# Reshaping a minibinder for RNA polymerase II subunit 4

The target was DNA-directed RNA polymerase II subunit 4 from flowering plants (Mesangiospermae).

Target sequence: MSGEEEENAAELKIGDEFLKAKCLMNCEVSLILEHKFEQLQQISEDPMNQVSQVFEKSLQYVKRFSRYKNPDAVRQVREILSRHQLTEFELCVLGNLCPETVEEAVAMVPSLKTKGRAHDDEAIEKMLNDLSLVKRFE

Starting binder sequence: PSIEEEFNEVFDLMGEEPKHPIPTVMMPRAIMAYMDWEDGERSEKATRKLFRLIRRIVRKARQ

Structure prediction before any mutation:
Amino acid sequence: MSGEEEENAAELKIGDEFLKAKCLMNCEVSLILEHKFEQLQQISEDPMNQVSQVFEKSLQYVKRFSRYKNPDAVRQVREILSRHQLTEFELCVLGNLCPETVEEAVAMVPSLKTKGRAHDDEAIEKMLNDLSLVKRFE
Amino acid sequence: PSIEEEFNEVFDLMGEEPKHPIPTVMMPRAIMAYMDWEDGERSEKATRKLFRLIRRIVRKARQ
């Protein structure tokens, strides 16, 4: 499962100008699709006729399941998570599911506790607290 | 069925918030891959990989 997921991410060839990382959170995709729609609004009198049904459903999905709406908050979340030496998979799980406690985070991402990694409970708790402040003040 | 038809059905299967780590990571990846595919050349290689990704999500959502 993880090997196919890693292979798919590398082979999907998501554009460099949209992605520097292999994995995006729902909130990041939401901003990308909203930007794309805004660009269509600048050049079309009827942008809803210019988008596919898949685009509409995709935007609806990522907006519904985004835990961070403000663009500055989304940037801060990426920055916080990036400081904690997470795999792309781990980063996206935490950014999308937003656990509130260390126990929840470890249940979602057991690999945080893999031997030799620097993710003791105190480090995980600090990460979660930083994320909770972003959510509170967005 | 076309890629469009299969992907549109994924949204019905994912009607509630995904709580499992794999679907929550796969959906944004599949969405971006679809958008790149839709706007690009739609090569046979890219199309096959997108089908594989979409079908994997469907399998996971139905378990």

Every structure and every effect on binding described here was predicted by computer, not measured.

## 1. Lys19Glu

The Lys19Glu mutant ranked level with the starting design, which remained the parent sequence. Lys19, in a binder loop, had only grazed the target's Leu97, and glutamate found no stable partner. The binder's Glu17 and Pro21 also lost their packing against target Phe65 and Phe89, respectively, at no apparent cost.

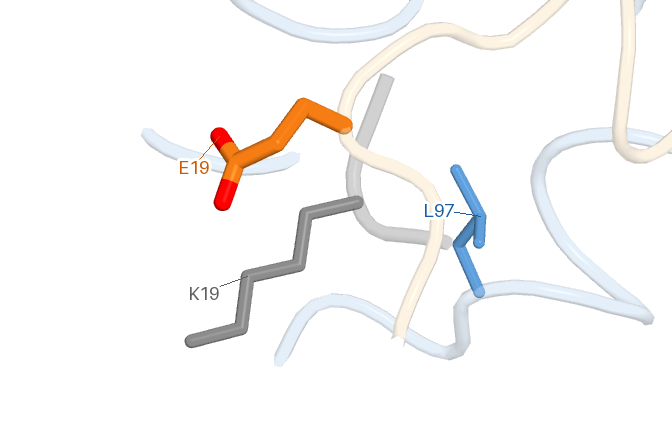
Lys19Glu near target Leu97, with the old side chain in gray, the new one in orange and target residues in blue. Only one of the repeated predictions is pictured each time, with dashes for its possible hydrogen bonds; the text counts only contacts that most of the models share.

## 2. Asp39Gln

Asp39Gln neither outperformed nor underperformed the parent sequence in silico and was set aside. Asp39, on the binder's second helix, had formed a salt bridge with target Lys36. Neutral glutamine made no lasting contact, suggesting that this charge pair contributed little, as is common when water competes for both partners.

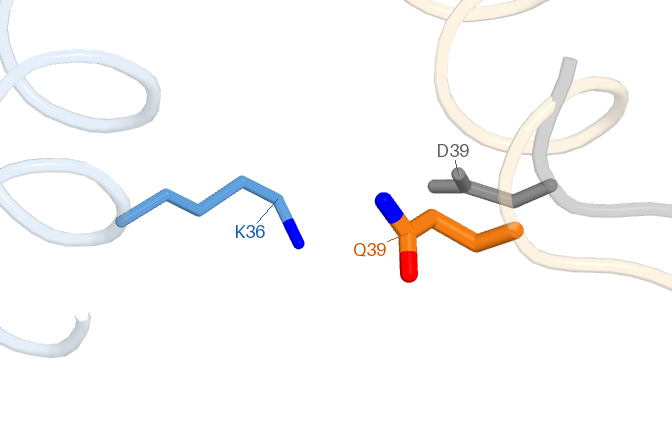
Asp39Gln beside target Lys36.

## 3. Asn8Asp

With Asn8Asp, the ranking held steady and the parent sequence was kept. On the binder's first helix, Asn8 had packed against and hydrogen-bonded to target Gln53. The negatively charged aspartate paired with target Lys57 instead, apparently trading one polar interaction for another of similar value.

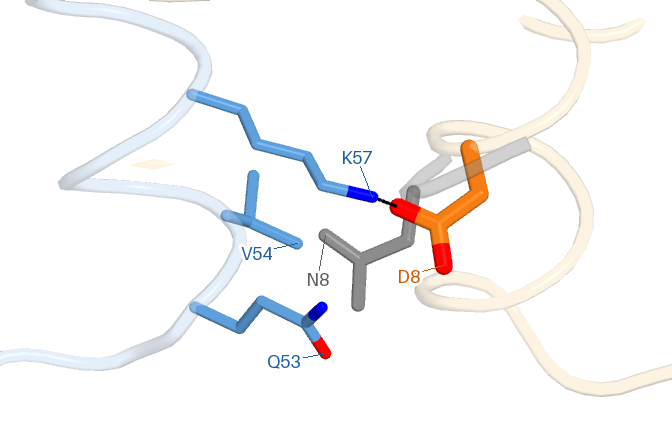
Asn8Asp with target Gln53, Val54 and Lys57.

## 4. Arg52Gln

Arg52Gln performed on a par with the parent sequence and was not adopted. Neither arginine nor glutamine at this position on the binder's third helix engaged the target consistently, so removing the charge broke no established interaction.

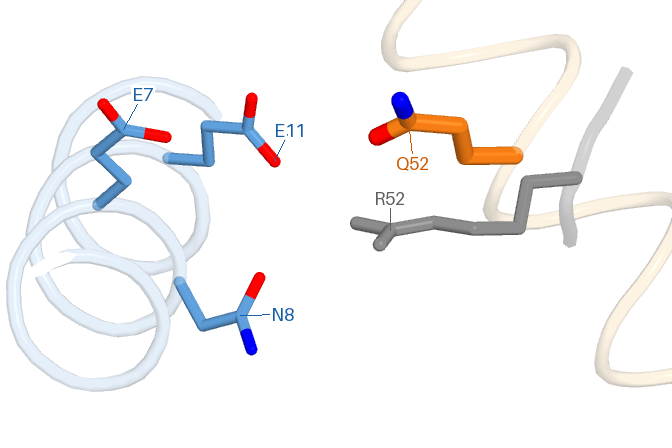
Arg52Gln with target Glu7, Asn8 and Glu11.

## 5. Met32Ile

The Met32Ile substitution left the ranking essentially unchanged and was not carried forward. From the binder's second helix, both flexible methionine and branched isoleucine packed against target Val29 and Ile32. This hydrophobic patch seemed to accept either shape. Elsewhere, the binder's Glu17 lost its salt bridge to target Arg67, while its Met14 gained contact with target Tyr61.

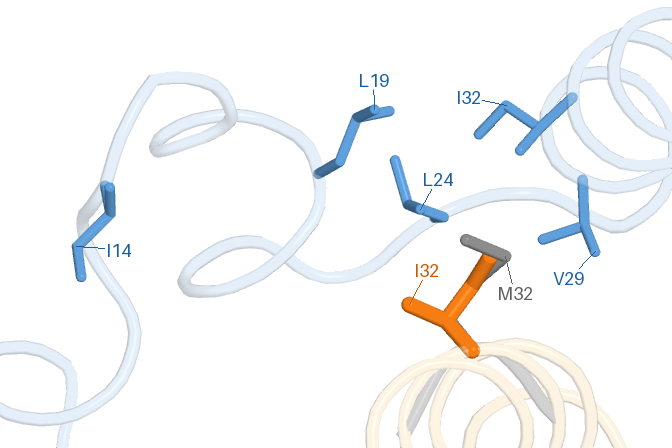
Met32Ile among target Ile14, Leu19, Leu24, Val29 and Ile32.

## 6. Ile22Val

Ile22Val ranked alongside the parent sequence, which stayed in place. Valine is one carbon shorter than isoleucine, yet it still rested against target Phe89 from the start of the binder's second helix. The extra carbon appeared unnecessary for meeting that aromatic ring.

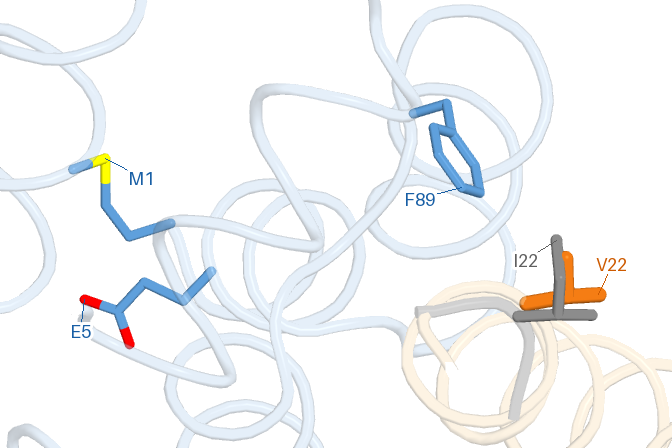
Ile22Val with target Met1, Glu5 and Phe89.

## 7. Gly15Ala

Gly15Ala outperformed the parent sequence in silico and replaced it. Position 15, on the binder's first helix, made a backbone hydrogen bond to target Arg64 both before and after the substitution. The new contacts arose elsewhere along that helix, where Glu4, Asn8 and Met14 packed against target Val54, Lys57 and Tyr61, respectively, while Pro21 on the second helix left target Phe89. Alanine favors helical structure far more than flexible glycine does, so it may have steadied the first helix against the target.

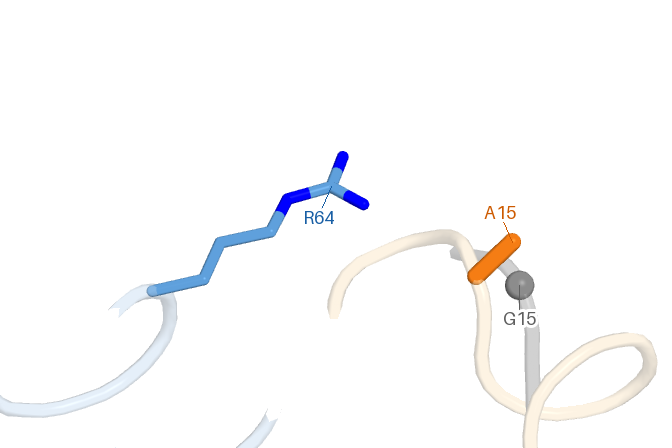
Gly15Ala beside target Arg64.

## 8. Arg52Gly

Against the new parent sequence, Arg52Gly ranked neither higher nor lower and was dropped. Glycine, like arginine and glutamine before it, had no consistent target contact at this third-helix position. Even removing the side chain altogether was tolerated, so glycine was not a predicted liability in every helix.

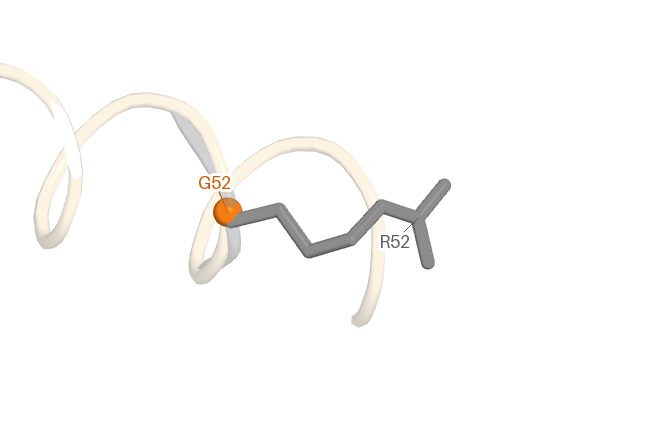
Arg52Gly, with the old binder superimposed on the new pose and no target residue near enough to draw.

## 9. Ile31Tyr

The Ile31Tyr mutant ranked far lower than the parent sequence and was rejected. Ile31, midway along the binder's second helix, had packed against target Ser58 and Tyr61. Tyrosine kept those partners and also reached target Val29 and Val62, but touching more of the target did not mean fitting it better. The rigid ring probably crowded a site suited to a compact aliphatic group, or pushed its hydroxyl into hydrophobic surroundings.

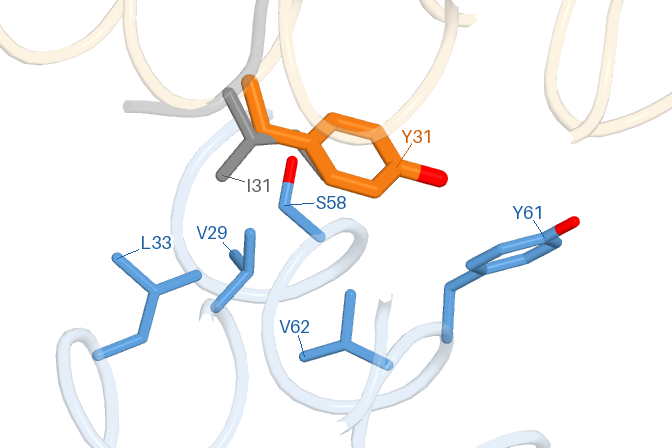
Ile31Tyr among target Val29, Leu33, Ser58, Tyr61 and Val62.

## 10. Leu53Arg

Leu53Arg ranked higher and became the parent sequence. Leu53, on the binder's third helix, had made no sustained contact with the target. Arginine packed against Glu17 and Phe18 in a target loop and formed a salt bridge with that glutamate. A long side chain with a positive tip suits an acidic residue next to an aromatic one, which plausibly explained the gain.

The binder also shifted on the target, so other changes may have contributed. Its Asn8 left target Gln53 and hydrogen-bonded to target Lys57, while its Pro18 settled against target Phe65.

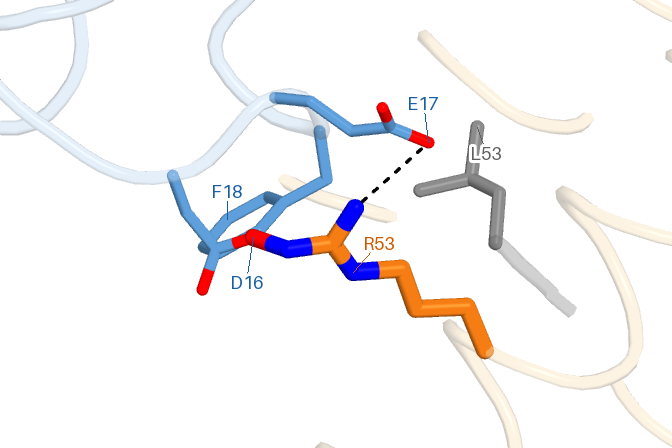
Leu53Arg with target Asp16, Glu17 and Phe18, the old binder superimposed on the new pose.

## 11. Arg29Gln

Arg29Gln matched the updated parent sequence in silico and was not retained. From the binder's second helix, Arg29 had hydrogen-bonded to the backbone of target Glu17 and Phe18 and lain against Phe18. Glutamine kept only the packing. The hydrogen bonds seemed dispensable, perhaps because the binder's Arg53 still held the same loop.

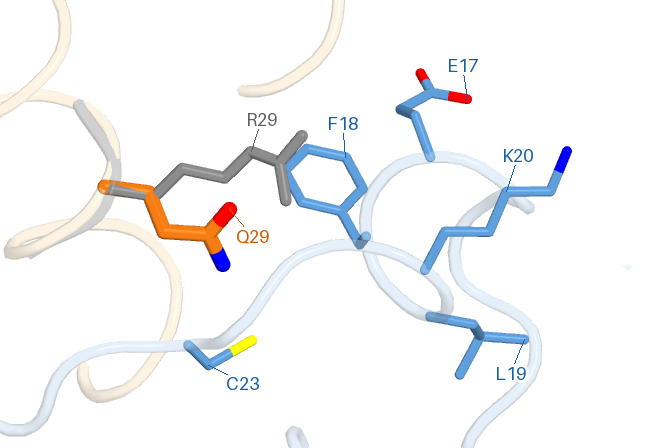
Arg29Gln near target Glu17, Phe18, Leu19, Lys20 and Cys23.

## 12. Arg53Lys

Arg53Lys made no appreciable difference to the ranking, so arginine stayed. Lysine preserved both the salt bridge to target Glu17 and the packing on target Phe18, although it no longer packed against the glutamate. This supported the inference that binder position 53 benefited from reach and positive charge, which either residue could supply.

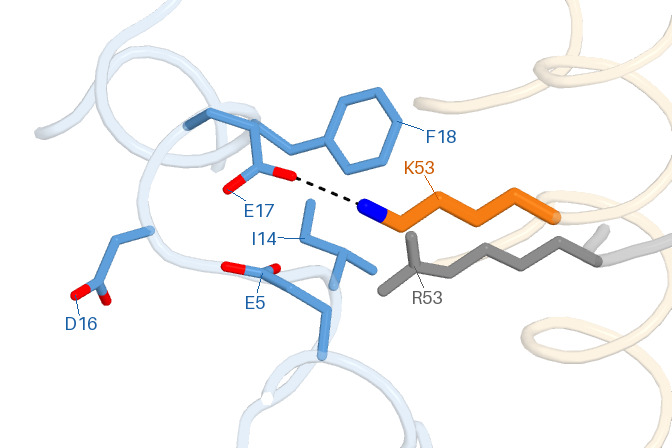
Arg53Lys with target Glu5, Ile14, Asp16, Glu17 and Phe18.

## 13. Thr24Tyr

The Thr24Tyr mutant underperformed in silico and was discarded. Thr24, early in the binder's second helix, had nestled against target Val93, Asn96 and Leu97, hydrogen-bonding to Asn96 through both backbone and side chain. Tyrosine kept the backbone bond and the packing on Asn96 and Leu97, but lost the side-chain bond and the contact with Val93. Threonine holds a hydroxyl and a methyl group close to the backbone, a combination that the much longer tyrosine probably could not replace.

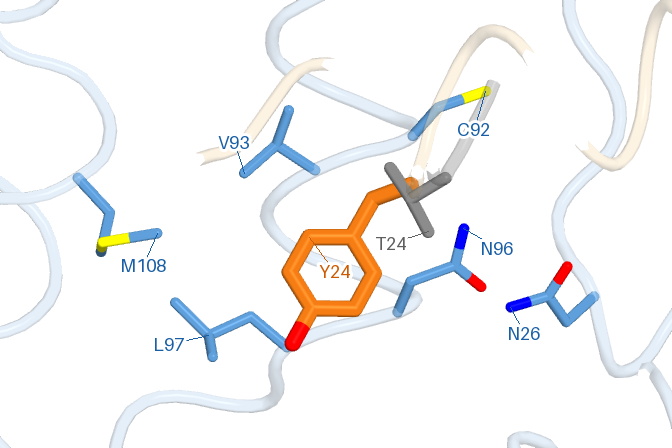
Thr24Tyr among target Asn26, Cys92, Val93, Asn96, Leu97 and Met108.

## 14. Glu4Pro

Glu4Pro ranked about the same as the parent sequence and was passed over. The binder's Glu4 had packed against target Val54, which proline only brushed, while its Asp12 gained a salt bridge to target Lys57. Proline usually disrupts helices, but it was probably tolerated here because a helix's first turn does not need the backbone hydrogen bond donor that proline lacks.

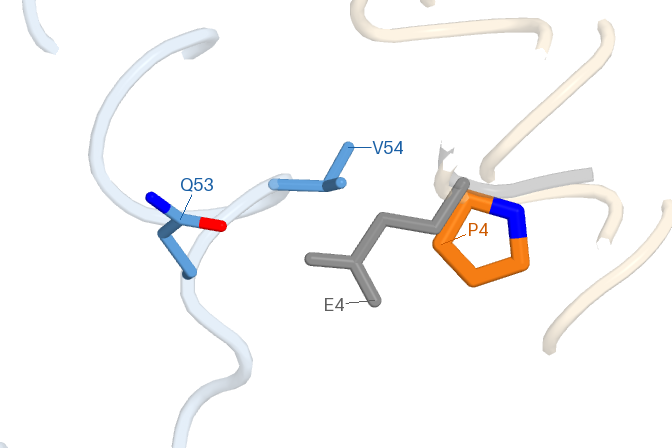
Glu4Pro near target Gln53 and Val54.

## 15. Glu4Leu

Glu4Leu also tied with the parent sequence, and glutamate remained. Although hydrophobic, leucine made only glancing contact with target Val54. Taken with the proline mutant, this suggested that binder position 4 lay at the rim of the interface, where side-chain identity mattered little.

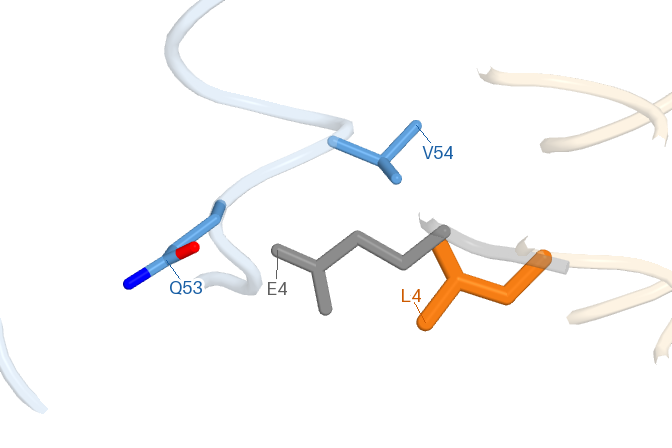
Glu4Leu near target Gln53 and Val54.

## 16. Met27Ile

The ranking hardly moved with Met27Ile, leaving the parent sequence in place. Methionine and isoleucine each packed against target Tyr61 from the binder's second helix. As at position 32, keeping a medium-sized hydrophobic side chain appeared sufficient. A salt bridge between binder Asp12 and target Lys57 appeared again, without evident benefit.

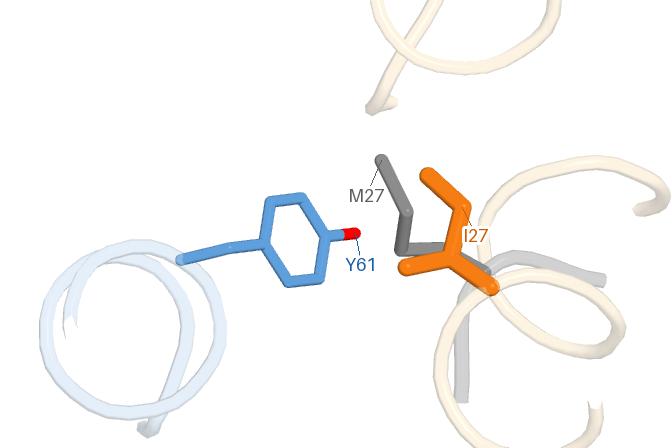
Met27Ile beside target Tyr61.

## 17. Ala15Leu

Ala15Leu ranked on equal terms with the parent sequence and was not taken up. The binder's Ala15 had just skimmed target Tyr61, whereas leucine packed against it. Both residues favor helices, so the tie fitted the idea that replacing glycine had helped through backbone conformation, with extra bulk adding little.

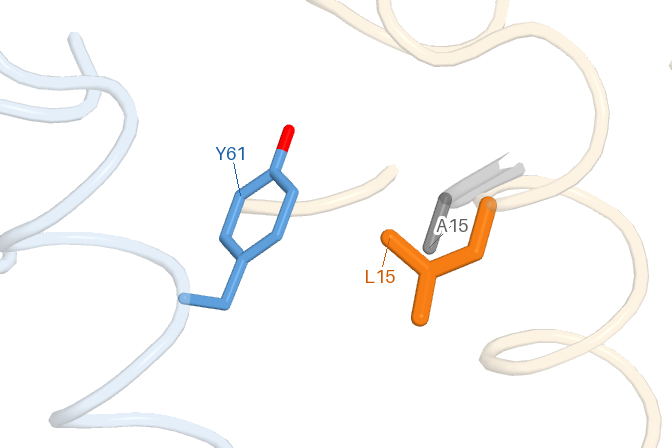
Ala15Leu beside target Tyr61.

## 18. Met26Gln

Met26Gln performed much like the parent sequence in silico, and methionine was kept. Met26, on the binder's second helix, had packed against target Phe18, a contact that polar glutamine did not maintain. The loss may have been cushioned by the other binder residues around that ring, including Arg29 and Arg53.

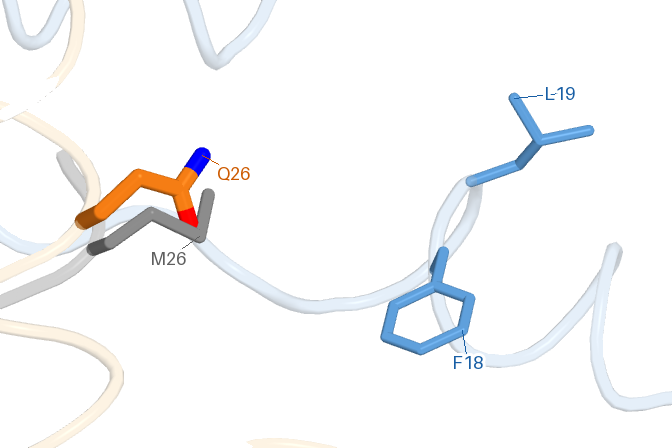
Met26Gln near target Phe18 and Leu19.

## 19. Asp39Met

Asp39Met produced no clear change in rank and was left out. Methionine exchanged the salt bridge to target Lys36 for packing against the same lysine, whose long hydrocarbon stem can accept nonpolar partners. Aspartate, glutamine and methionine had now proved comparable, suggesting that binder position 39 did not require a charge.

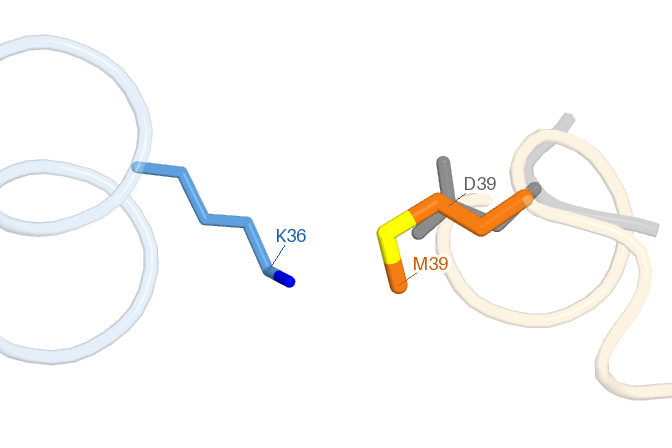
Asp39Met beside target Lys36.

## The resulting design

The best design was Gly15Ala/Leu53Arg. It ranked far higher than the starting binder, and its interface was predicted with confidence.

Final binder sequence: PSIEEEFNEVFDLMAEEPKHPIPTVMMPRAIMAYMDWEDGERSEKATRKLFRRIRRIVRKARQ

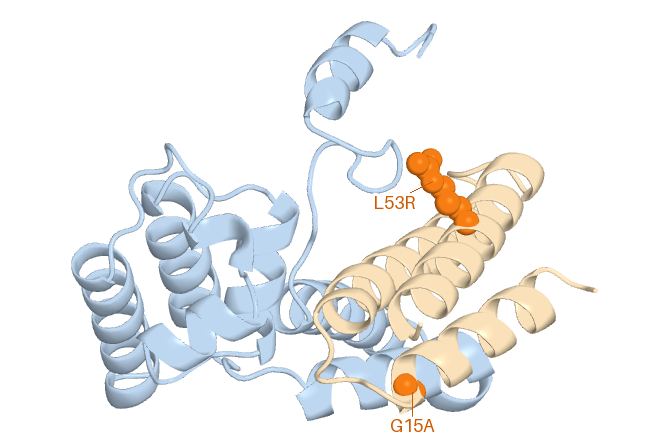
The final complex, with the target in pale blue, the binder in pale orange and the side chains that differ from the start as orange spheres.

## What the predictions favored

The binder's second helix carried much of the modelled interface. Its Pro21, Ile22, Thr24 and Val25 covered the target surface formed by Phe89, Cys92, Val93, Asn96 and Leu97. Further along, its Met27, Ile31, Met32, Tyr34 and Met35 met target Val29, Ile32, Leu33, Val54, Phe55, Ser58 and Tyr61. From the first helix, Phe7 and Phe11 added packing against target Val54, Lys57 and Tyr61. Several of these binder residues were never substituted, so their importance was inferred from contacts alone.

The predictions favored a small side chain able to hydrogen-bond with target Asn96 at binder position 24, and a compact aliphatic one at position 31. Positions 22, 27 and 32 accepted conservative hydrophobic substitutions. Position 15 did better with a helix-forming residue than with glycine, and position 53 with a long, positively charged side chain reaching target Glu17 and Phe18. Positions 4, 8, 19, 26, 29, 39 and 52 tolerated every substitution tried, even where a salt bridge or hydrogen bond was lost.

The substitutions to avoid were tyrosine at position 24 and especially at position 31, where bulky aromatic rings seemed a poor fit. Predicted binding was best served by preserving those close-fitting contacts, supporting the first helix and offering the target's Glu17 a positive partner.